# Redesigning a nanobody against a MarR family regulator

The target is a MarR family transcriptional regulator from Alphaproteobacteria, possibly a single domain of the full protein. Each binding outcome described here came from computation, as did each structure, and none was measured.

Target sequence: MTELDRDMKTLRTWLALLRASNTIKKDIDSKLRTQFGISISRFDILSALQRGNRNGLRAGELSRQLFVSEGNTTQVIGKLIQEGLVLKRNDANDARVVIYSLSDEGEALFRKMAAEHRKWIGETFKELSEADLTALQDLLSQLPPFASNKEKDVA

Starting nanobody (VHH): QVQLQESGGGLVQPGGSLRLSCIASGRTSDILSMGWFRQVPGKERTFVSGILVRINTDYYVNSVKGRFTISRDRAKNTVYLQMNSLKPEDTAVYYCAAKVAGAPSKYWGQGTQVTVSS

Predicted structure:
């Protein structure tokens, strides 16, 4: 196998990964919008706030925990507040610090969205065996690591 | 574009039951969810229960799970809230709400008073 042959295989592998990721994201976004009226960017924020805890997250903490959202996080948070799914408050110990958390509606709705999302991911991967999934995870783990959500947000 | 009309509120003893109704009219084909919120004087309006119309599934705030049941009559564009085992803490004005595709905020009804008093 020549050096050029390996270069072409590497590029094709990257494009296949990129295409698969984008296709899955588009499918999930479409289903979220159709069933819940919520974009994948809004879902990612709700998911991060659910993981954070009852005390909520500061904007920087929230940004570091996002998986699929890019860019305009402040605008998306604003829309979630307007829709009544996210609450904004000042920190009890420092009134200058803004904390975001799920409302009761946001938490209850997110639980339903998460349940449906798990089903959709299950369907997406249904043709892969347990062994296939393990092998795929192992191969992906050999790529450069993402040490934190902060590095993921920058990449 | 969507109008909501509640009914069924009233006075009931603790442990009693009430059924609220909400009839939707107007451009109802674009409704994604319908639900109930409640408000105590001097406090914010809070979520109680909702139903997602396209997948016909219900969801609740934890404090009412097992006591309240939301249901929908699709033919009549009506949502019901069956409230059982009522407590004084459930006393509030109950508002019907609808989330419509493309709208930035919910549509609201006028509210109906529920009073749970011994």
């Amino acid at each position: 196998m020549t050096e050029l042959d390996r270069d072409m295989k590497t590029l094709r592998t990257w494009l296949a990964l990129l295409r698969a990721s984008n296709t899955i994201k588009k499918d999930i976004d479409s289903k979220l919008r159709t069933q819940f009226g919520i974009s994948i960017s809004r879902f990612d924020i709700l998911s991060a706030l659910q993981r954070g805890n009852r005390n909520g997250l500061r904007a920087g903490e929230l940004s570091r925990q996002l998986f699929v959202s890019e860019g305009n996080t402040t605008q998306v948070i604003g829309k979630l507040i307007q829709e009544g799914l996210v609450l904004k408050r000042n920190d009890a110990n420092d009134a200058r610090v803004v904390i975001y958390s799920l409302s009761d509606e946001g938490e209850a709705l997110f639980r339903k969205m998460a349940a449906e999302h798990r089903k959709w991911i299950g369907e997406t991967f249904k043709e892969l065996s347990e062994a296939d999934l393990t092998a795929l995870q192992d191969l992906l783990s050999q790529l450069p690591p993402f040490a934190s959500n902060k590095e993921k947000d920058v990449a | 574009q969507v109008q909501l009309q509640e009914s069924g509120g009233g006075l009931v003893q603790p442990g009693g039951s009430l059924r609220l109704s909400c009839i939707a009219s107007g451009r109802t084909s674009d409704i994604l969810s319908m639900g109930w919120f409640r408000q105590v004087p001097g406090k914010e309006r809070t979520f109680v229960s909702g139903i997602l119309v396209r997948i016909n599934t219900d969801y609740y705030v934890n404090s009412v799970k097992g006591r309240f049941t939301i249901s929908r009559d699709r033919a009549k564009n009506t949502v019901y809230l069956q409230m059982n085992s009522l407590k004084p803490e459930d006393t509030a004005v109950y508002y019907c709400a609808a989330k419509v595709a493309g709208a930035p905020s919910k549509y609201w009804g006028q509210g109906t008073q529920v009073t749970v008093s011994s």

Residues are numbered sequentially along each chain, without an antibody numbering scheme. The site on the target spans the helical residues R33 to F36, a patch from Q82 to L85 where a helix runs into a loop, and a helical face from D104 to K112. It mixes charged side chains with the hydrophobic F36, A108 and L109.

The starting nanobody met this surface with CDR2, CDR3 and part of its framework. Each variant was built on, and compared with, the best design so far, called the baseline.

## I55T and N56D

Predicted binding improved with I55T and N56D, both in the binder's CDR2. I55 had rested against the target's Q35, F36 and E116. The smaller, polar T55 stayed against Q35 and hydrogen-bonded to its backbone. Position 56 had no lasting contact before or after.

The pose also shifted: the binder's T57 reached target F36 and its D58 gained a salt bridge to target K112, while framework residues F37 and V61 lost their contacts. The new polar interactions may explain the gain, though neither change was tested alone. This variant became the baseline.

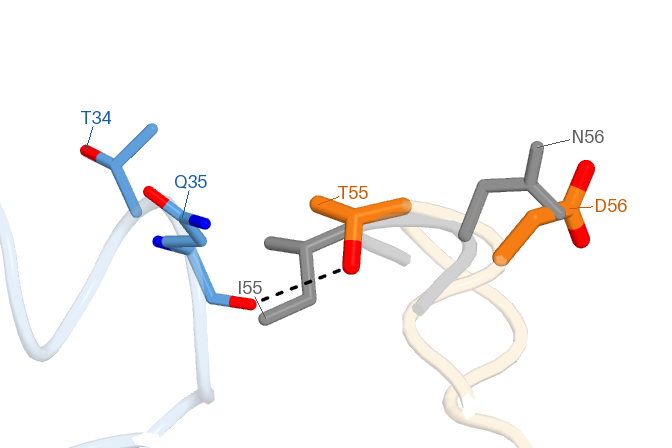
I55T and N56D near target T34 and Q35, with the old binder laid onto the new pose, old side chains in gray, new ones in orange and target residues in blue. These views use one predicted model apiece and draw its polar contacts as dashes; a bond that most other predictions lack is treated as absent in the text.

## L52V and D58E

The binder with L52V and D58E was a far weaker predicted hit than the baseline, and had no reliable pose. In CDR2, L52 had leaned on target F36, while D58 held target K112 through a salt bridge and a backbone hydrogen bond. Valine shortens one side chain and glutamate lengthens the other, so either could have spoiled the fit.

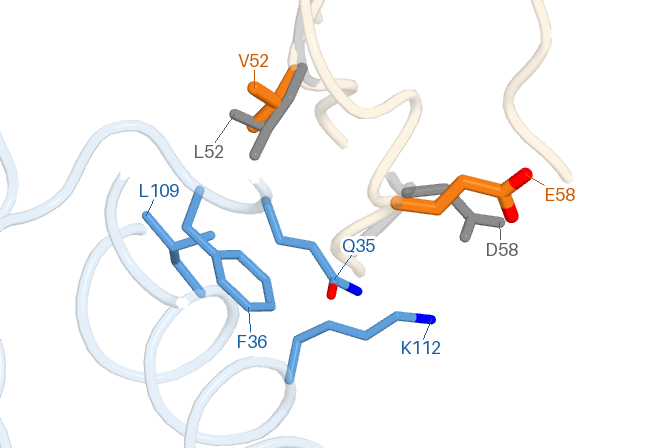
L52V and D58E on the baseline pose, with target F36 and K112.

## Y59W

Changing the binder's Y59 to tryptophan brought a steep decline in predicted binding. This CDR2 tyrosine had lain against A108 and L109 on the target helix, and the variant could not be placed with confidence. The larger ring system may not fit there, or the tyrosine hydroxyl may matter.

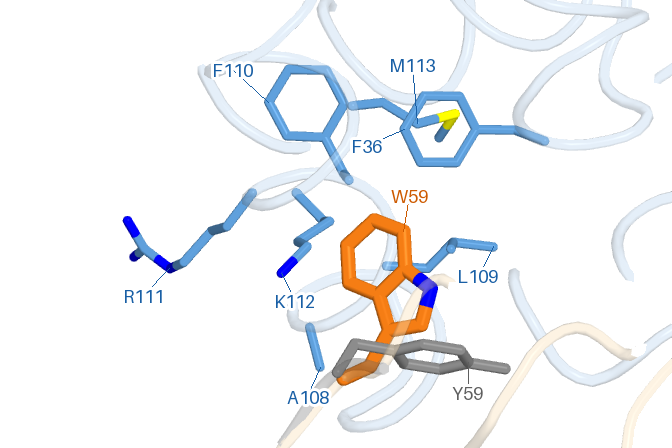
Y59W on the baseline pose, beside target A108, L109 and K112.

## K106R

The K106R variant was modelled to engage the target much less strongly than the baseline did, and its pose was uncertain. K106, in the binder's CDR3, had formed a salt bridge with target E105. Arginine keeps the positive charge, so that contact does not explain the loss. Its bulkier tip may have been awkward in the loop as it stood.

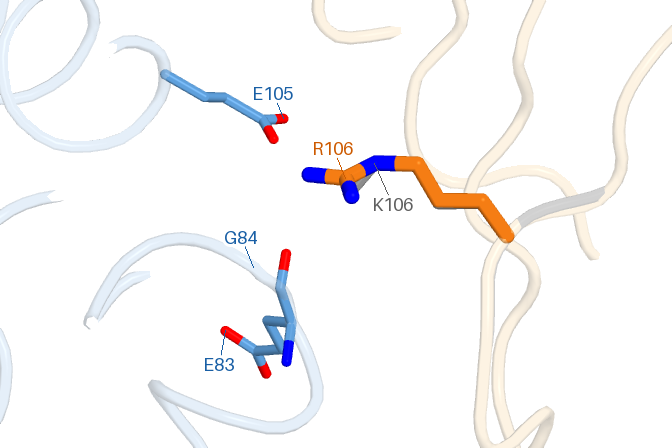
K106R on the baseline pose, near target E83 and E105.

## L52G and Y59L

Computed binding was far weaker for L52G with Y59L, and no convincing pose emerged. Glycine removed the binder side chain that met target F36, while leucine replaced the flat ring against target A108 and L109 with a smaller, branched group. Both changes plausibly eroded the hydrophobic part of the interface.

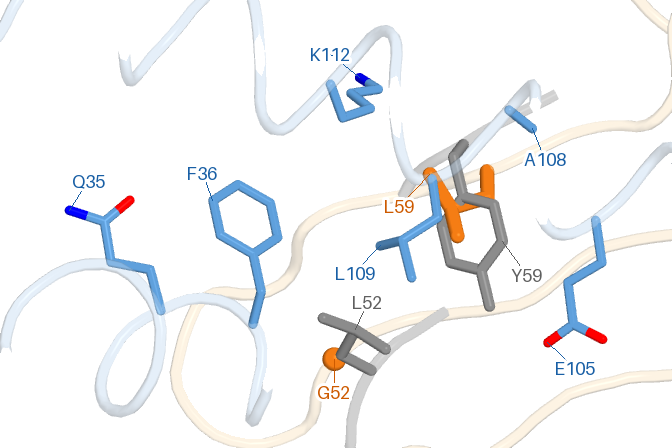
L52G and Y59L, with target F36, A108 and L109.

## Y59F and K99N

With Y59F and K99N, the binder was a much poorer predicted hit and lacked a dependable pose. Phenylalanine kept the ring that had faced target A108 and L109 but dropped its hydroxyl. In the binder's CDR3, K99 had hydrogen-bonded to the backbone of target E83 and formed a salt bridge with E105. Short, neutral asparagine cannot make that bridge, although the blame may be shared.

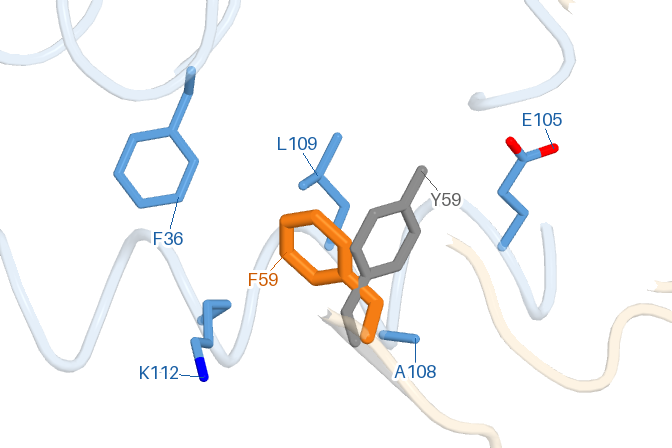
Y59F on the baseline pose, beside target E105, A108 and L109.

## S105G and K106R

Making S105G and K106R together in CDR3 improved predicted binding. The binder's S105 had had no stable contact, and G105 only grazed target Q82. R106 paired with target E105, as the lysine had.

K106R alone had done very badly, so the glycine made the difference between those two variants. It may give the loop the room or backbone freedom to seat an arginine. Whether S105G would help alone is unknown. Both changes were carried into the new baseline.

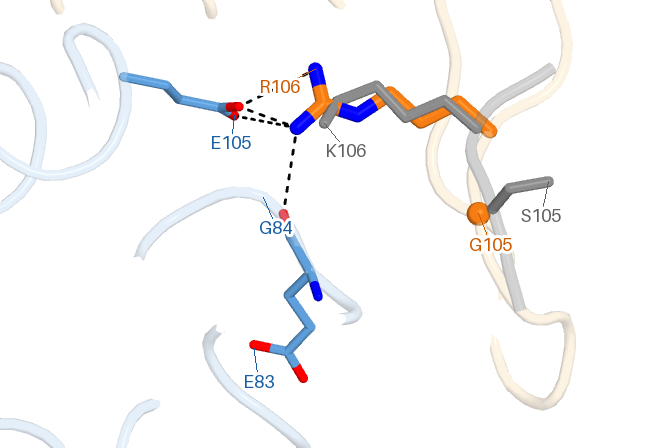
S105G and K106R near target E83, G84 and E105.

## D58E and Y59D

The D58E and Y59D variant was predicted to engage far less strongly than the new baseline, with no trustworthy pose. Glutamate moved the binder's charge facing target K112 farther from the backbone. Y59 by now touched target E105 as well as A108 and L109, so aspartate there would put a negative charge beside an acid and a hydrophobic patch, a likely mismatch.

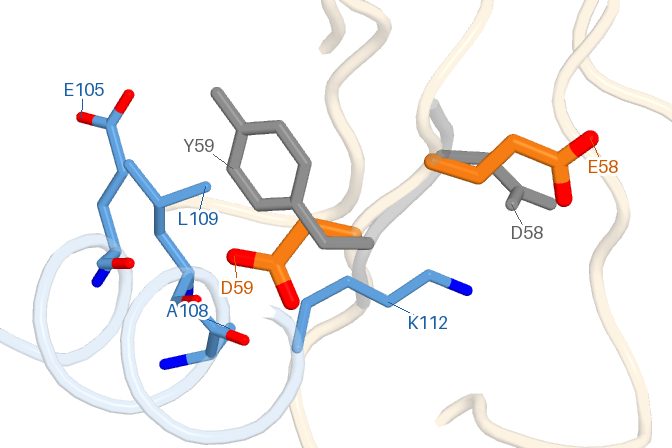
D58E and Y59D on the baseline pose, with target E105, L109 and K112.

## L52W and Y59F

The computation gave much weaker binding for L52W with Y59F. The binder's F59 kept the tyrosine's contacts with target E105, A108 and L109. Where L52 had simply touched target F36, W52 hydrogen-bonded to that residue's backbone and reached I38, E83 and L85.

The pose shifted and gained contacts elsewhere, but the binder's K99 lost both its hydrogen bond to target E83 and its salt bridge to E105. The bulky tryptophan may have displaced it, though the missing hydroxyl at 59 could also have contributed. New contacts did not guarantee a better design.

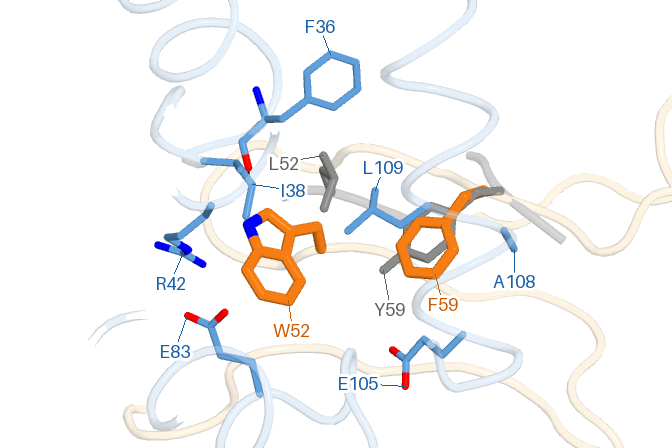
L52W and Y59F among target F36, I38, E83, E105 and L109.

## D58F and Y59S

Carrying D58F and Y59S, the binder was a far weaker hit in the prediction, and its placement was unresolved. Phenylalanine cannot form a salt bridge with target K112, and serine is too small to cover target E105, A108 and L109 as the tyrosine had. Either loss might account for the result.

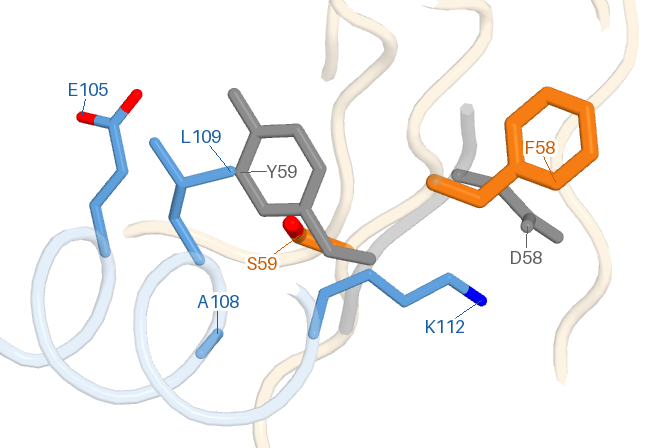
D58F and Y59S on the baseline pose, with target A108, L109 and K112.

## T55Q and R106G

The changes T55Q and R106G caused a large decline in expected binding and left no credible pose. The binder's T55 had sat against target Q35 and hydrogen-bonded to its backbone, a close fit that the longer glutamine may not reproduce. Glycine at 106 removed the charge that paired with target E105. Their effects cannot be separated.

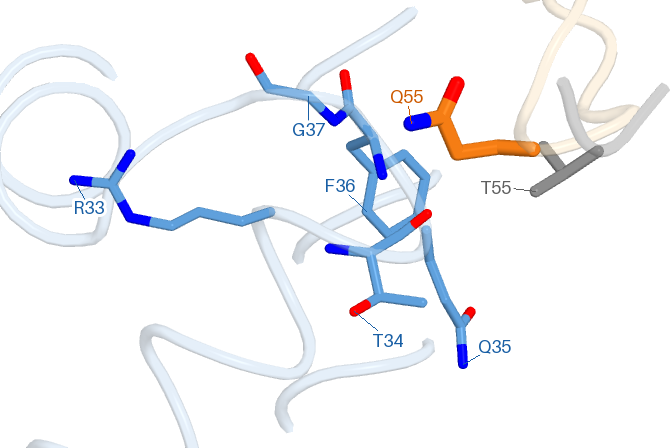
T55Q on the baseline pose, near target T34, Q35 and F36.

## L52G and P104L

The L52G and P104L variant engaged much less strongly than the baseline in the model, and could not be reliably positioned. Glycine again stripped away the binder's contact with target F36. P104, in the binder's CDR3, had only brushed target Q82, but replacing a rigid proline could also have altered the loop's shape.

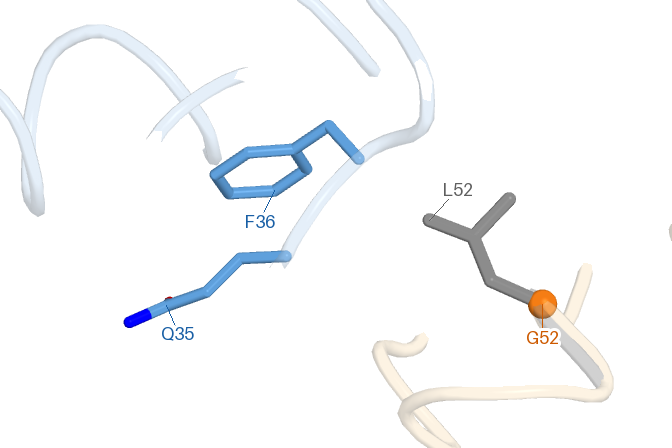
L52G on the baseline pose, beside target Q35 and F36.

## D58Q

For D58Q, computed binding was far weaker, with no well-defined pose. The binder's aspartate had made a salt bridge and a backbone hydrogen bond with target K112, and glutamine is both neutral and longer. Since the glutamate variants also fared poorly, albeit alongside other changes, length may matter here as well as charge.

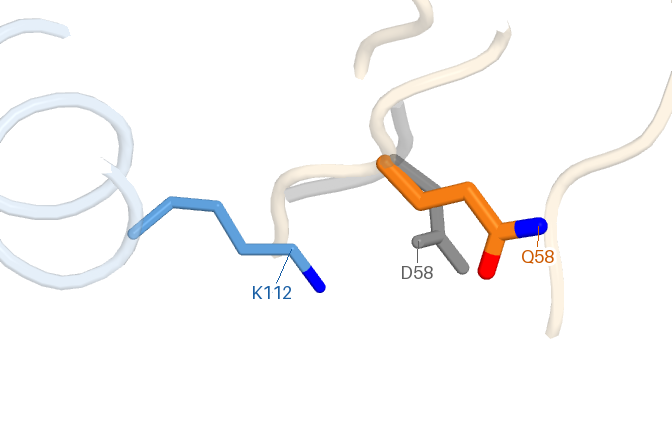
D58Q on the baseline pose, facing target K112.

## R54F and K99N

The binder with R54F and K99N was predicted to be a much weaker hit, and its pose was in doubt. R54, in CDR2, had made only light contact with target T34. The binder's K99 had more to lose: it lay against target E83, hydrogen-bonded to its backbone and paired with E105. That makes K99N the likelier cause, though it was never tested alone.

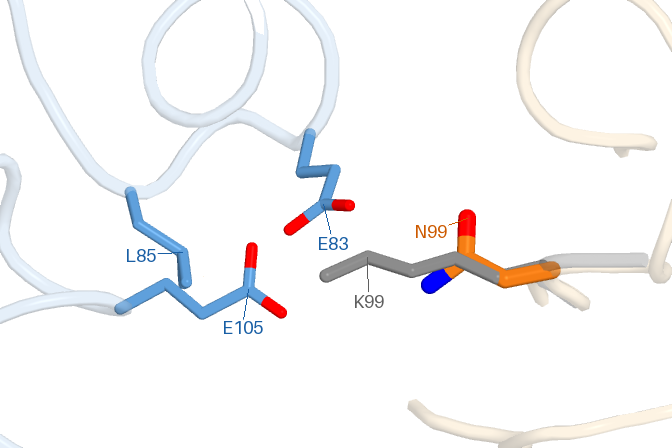
K99N on the baseline pose, with target E83, L85 and E105.

## L52T

Changing L52 to threonine led to a sharp decline in predicted binding, without a believable pose. The binder's leucine had nestled against target F36, and threonine is shorter and more polar. Together with the valine, glycine and tryptophan variants, this suggests that the position needs a hydrophobic side chain of about leucine's size.

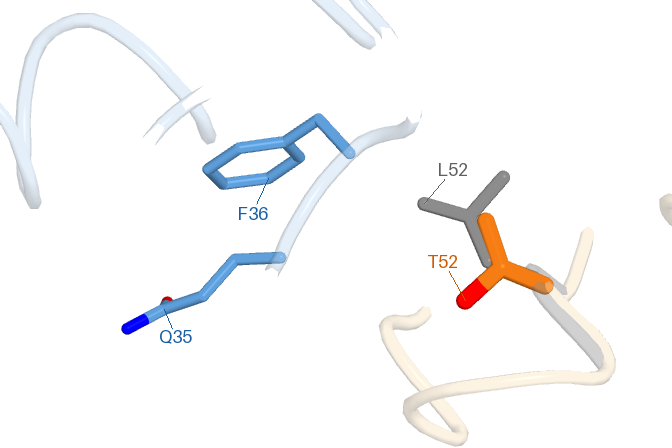
L52T on the baseline pose, next to target Q35 and F36.

## T57V

The T57V variant was predicted to engage the target more strongly than the baseline did. This CDR2 position touched target F36 and K112 both before and after. Valine has nearly threonine's shape, with a methyl replacing the hydroxyl, which probably better suits the phenyl ring and the lysine's hydrocarbon stem. The change was kept.

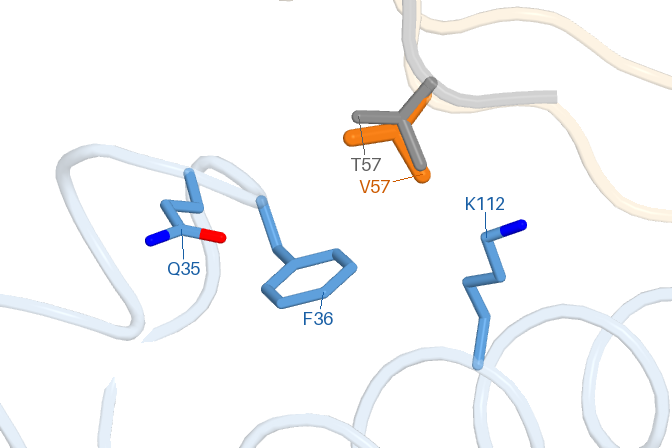
T57V with target Q35, F36 and K112.

## The final design

The best design overall carried I55T, N56D, T57V, S105G and K106R. It was predicted to bind far better than the starting nanobody, with a confidently modelled interface.

Final sequence: QVQLQESGGGLVQPGGSLRLSCIASGRTSDILSMGWFRQVPGKERTFVSGILVRTDVDYYVNSVKGRFTISRDRAKNTVYLQMNSLKPEDTAVYYCAAKVAGAPGRYWGQGTQVTVSS

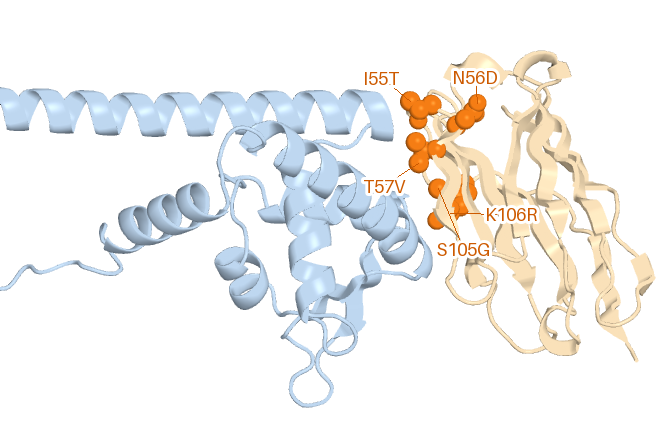
The whole final complex, with the target in pale blue, the binder in pale orange and side chains that differ from the start as orange spheres.

## What this target wants

The predictions favor a closely fitted CDR2: leucine at 52 and valine at 57 against target F36, tyrosine at 59 over target E105, A108 and L109, and a short acid at 58 for target K112. At the edge, the binder's R54 and a small polar T55 hydrogen-bond to the backbone of target T34 and Q35. Framework F47 adds contact with target D104 and E105.

In CDR3, they favor long, positive side chains at 99 and 106, both reaching target E105 and the backbone of E83. Arginine at 106 was favored only with glycine beside it at binder position 105.

They disfavor shrinking or enlarging L52, lengthening or neutralizing D58, replacing Y59, and removing either CDR3 charge. Much of that evidence came from paired changes, and the clearest warnings are those tested alone: L52T, D58Q, Y59W, and K106R without its neighboring glycine.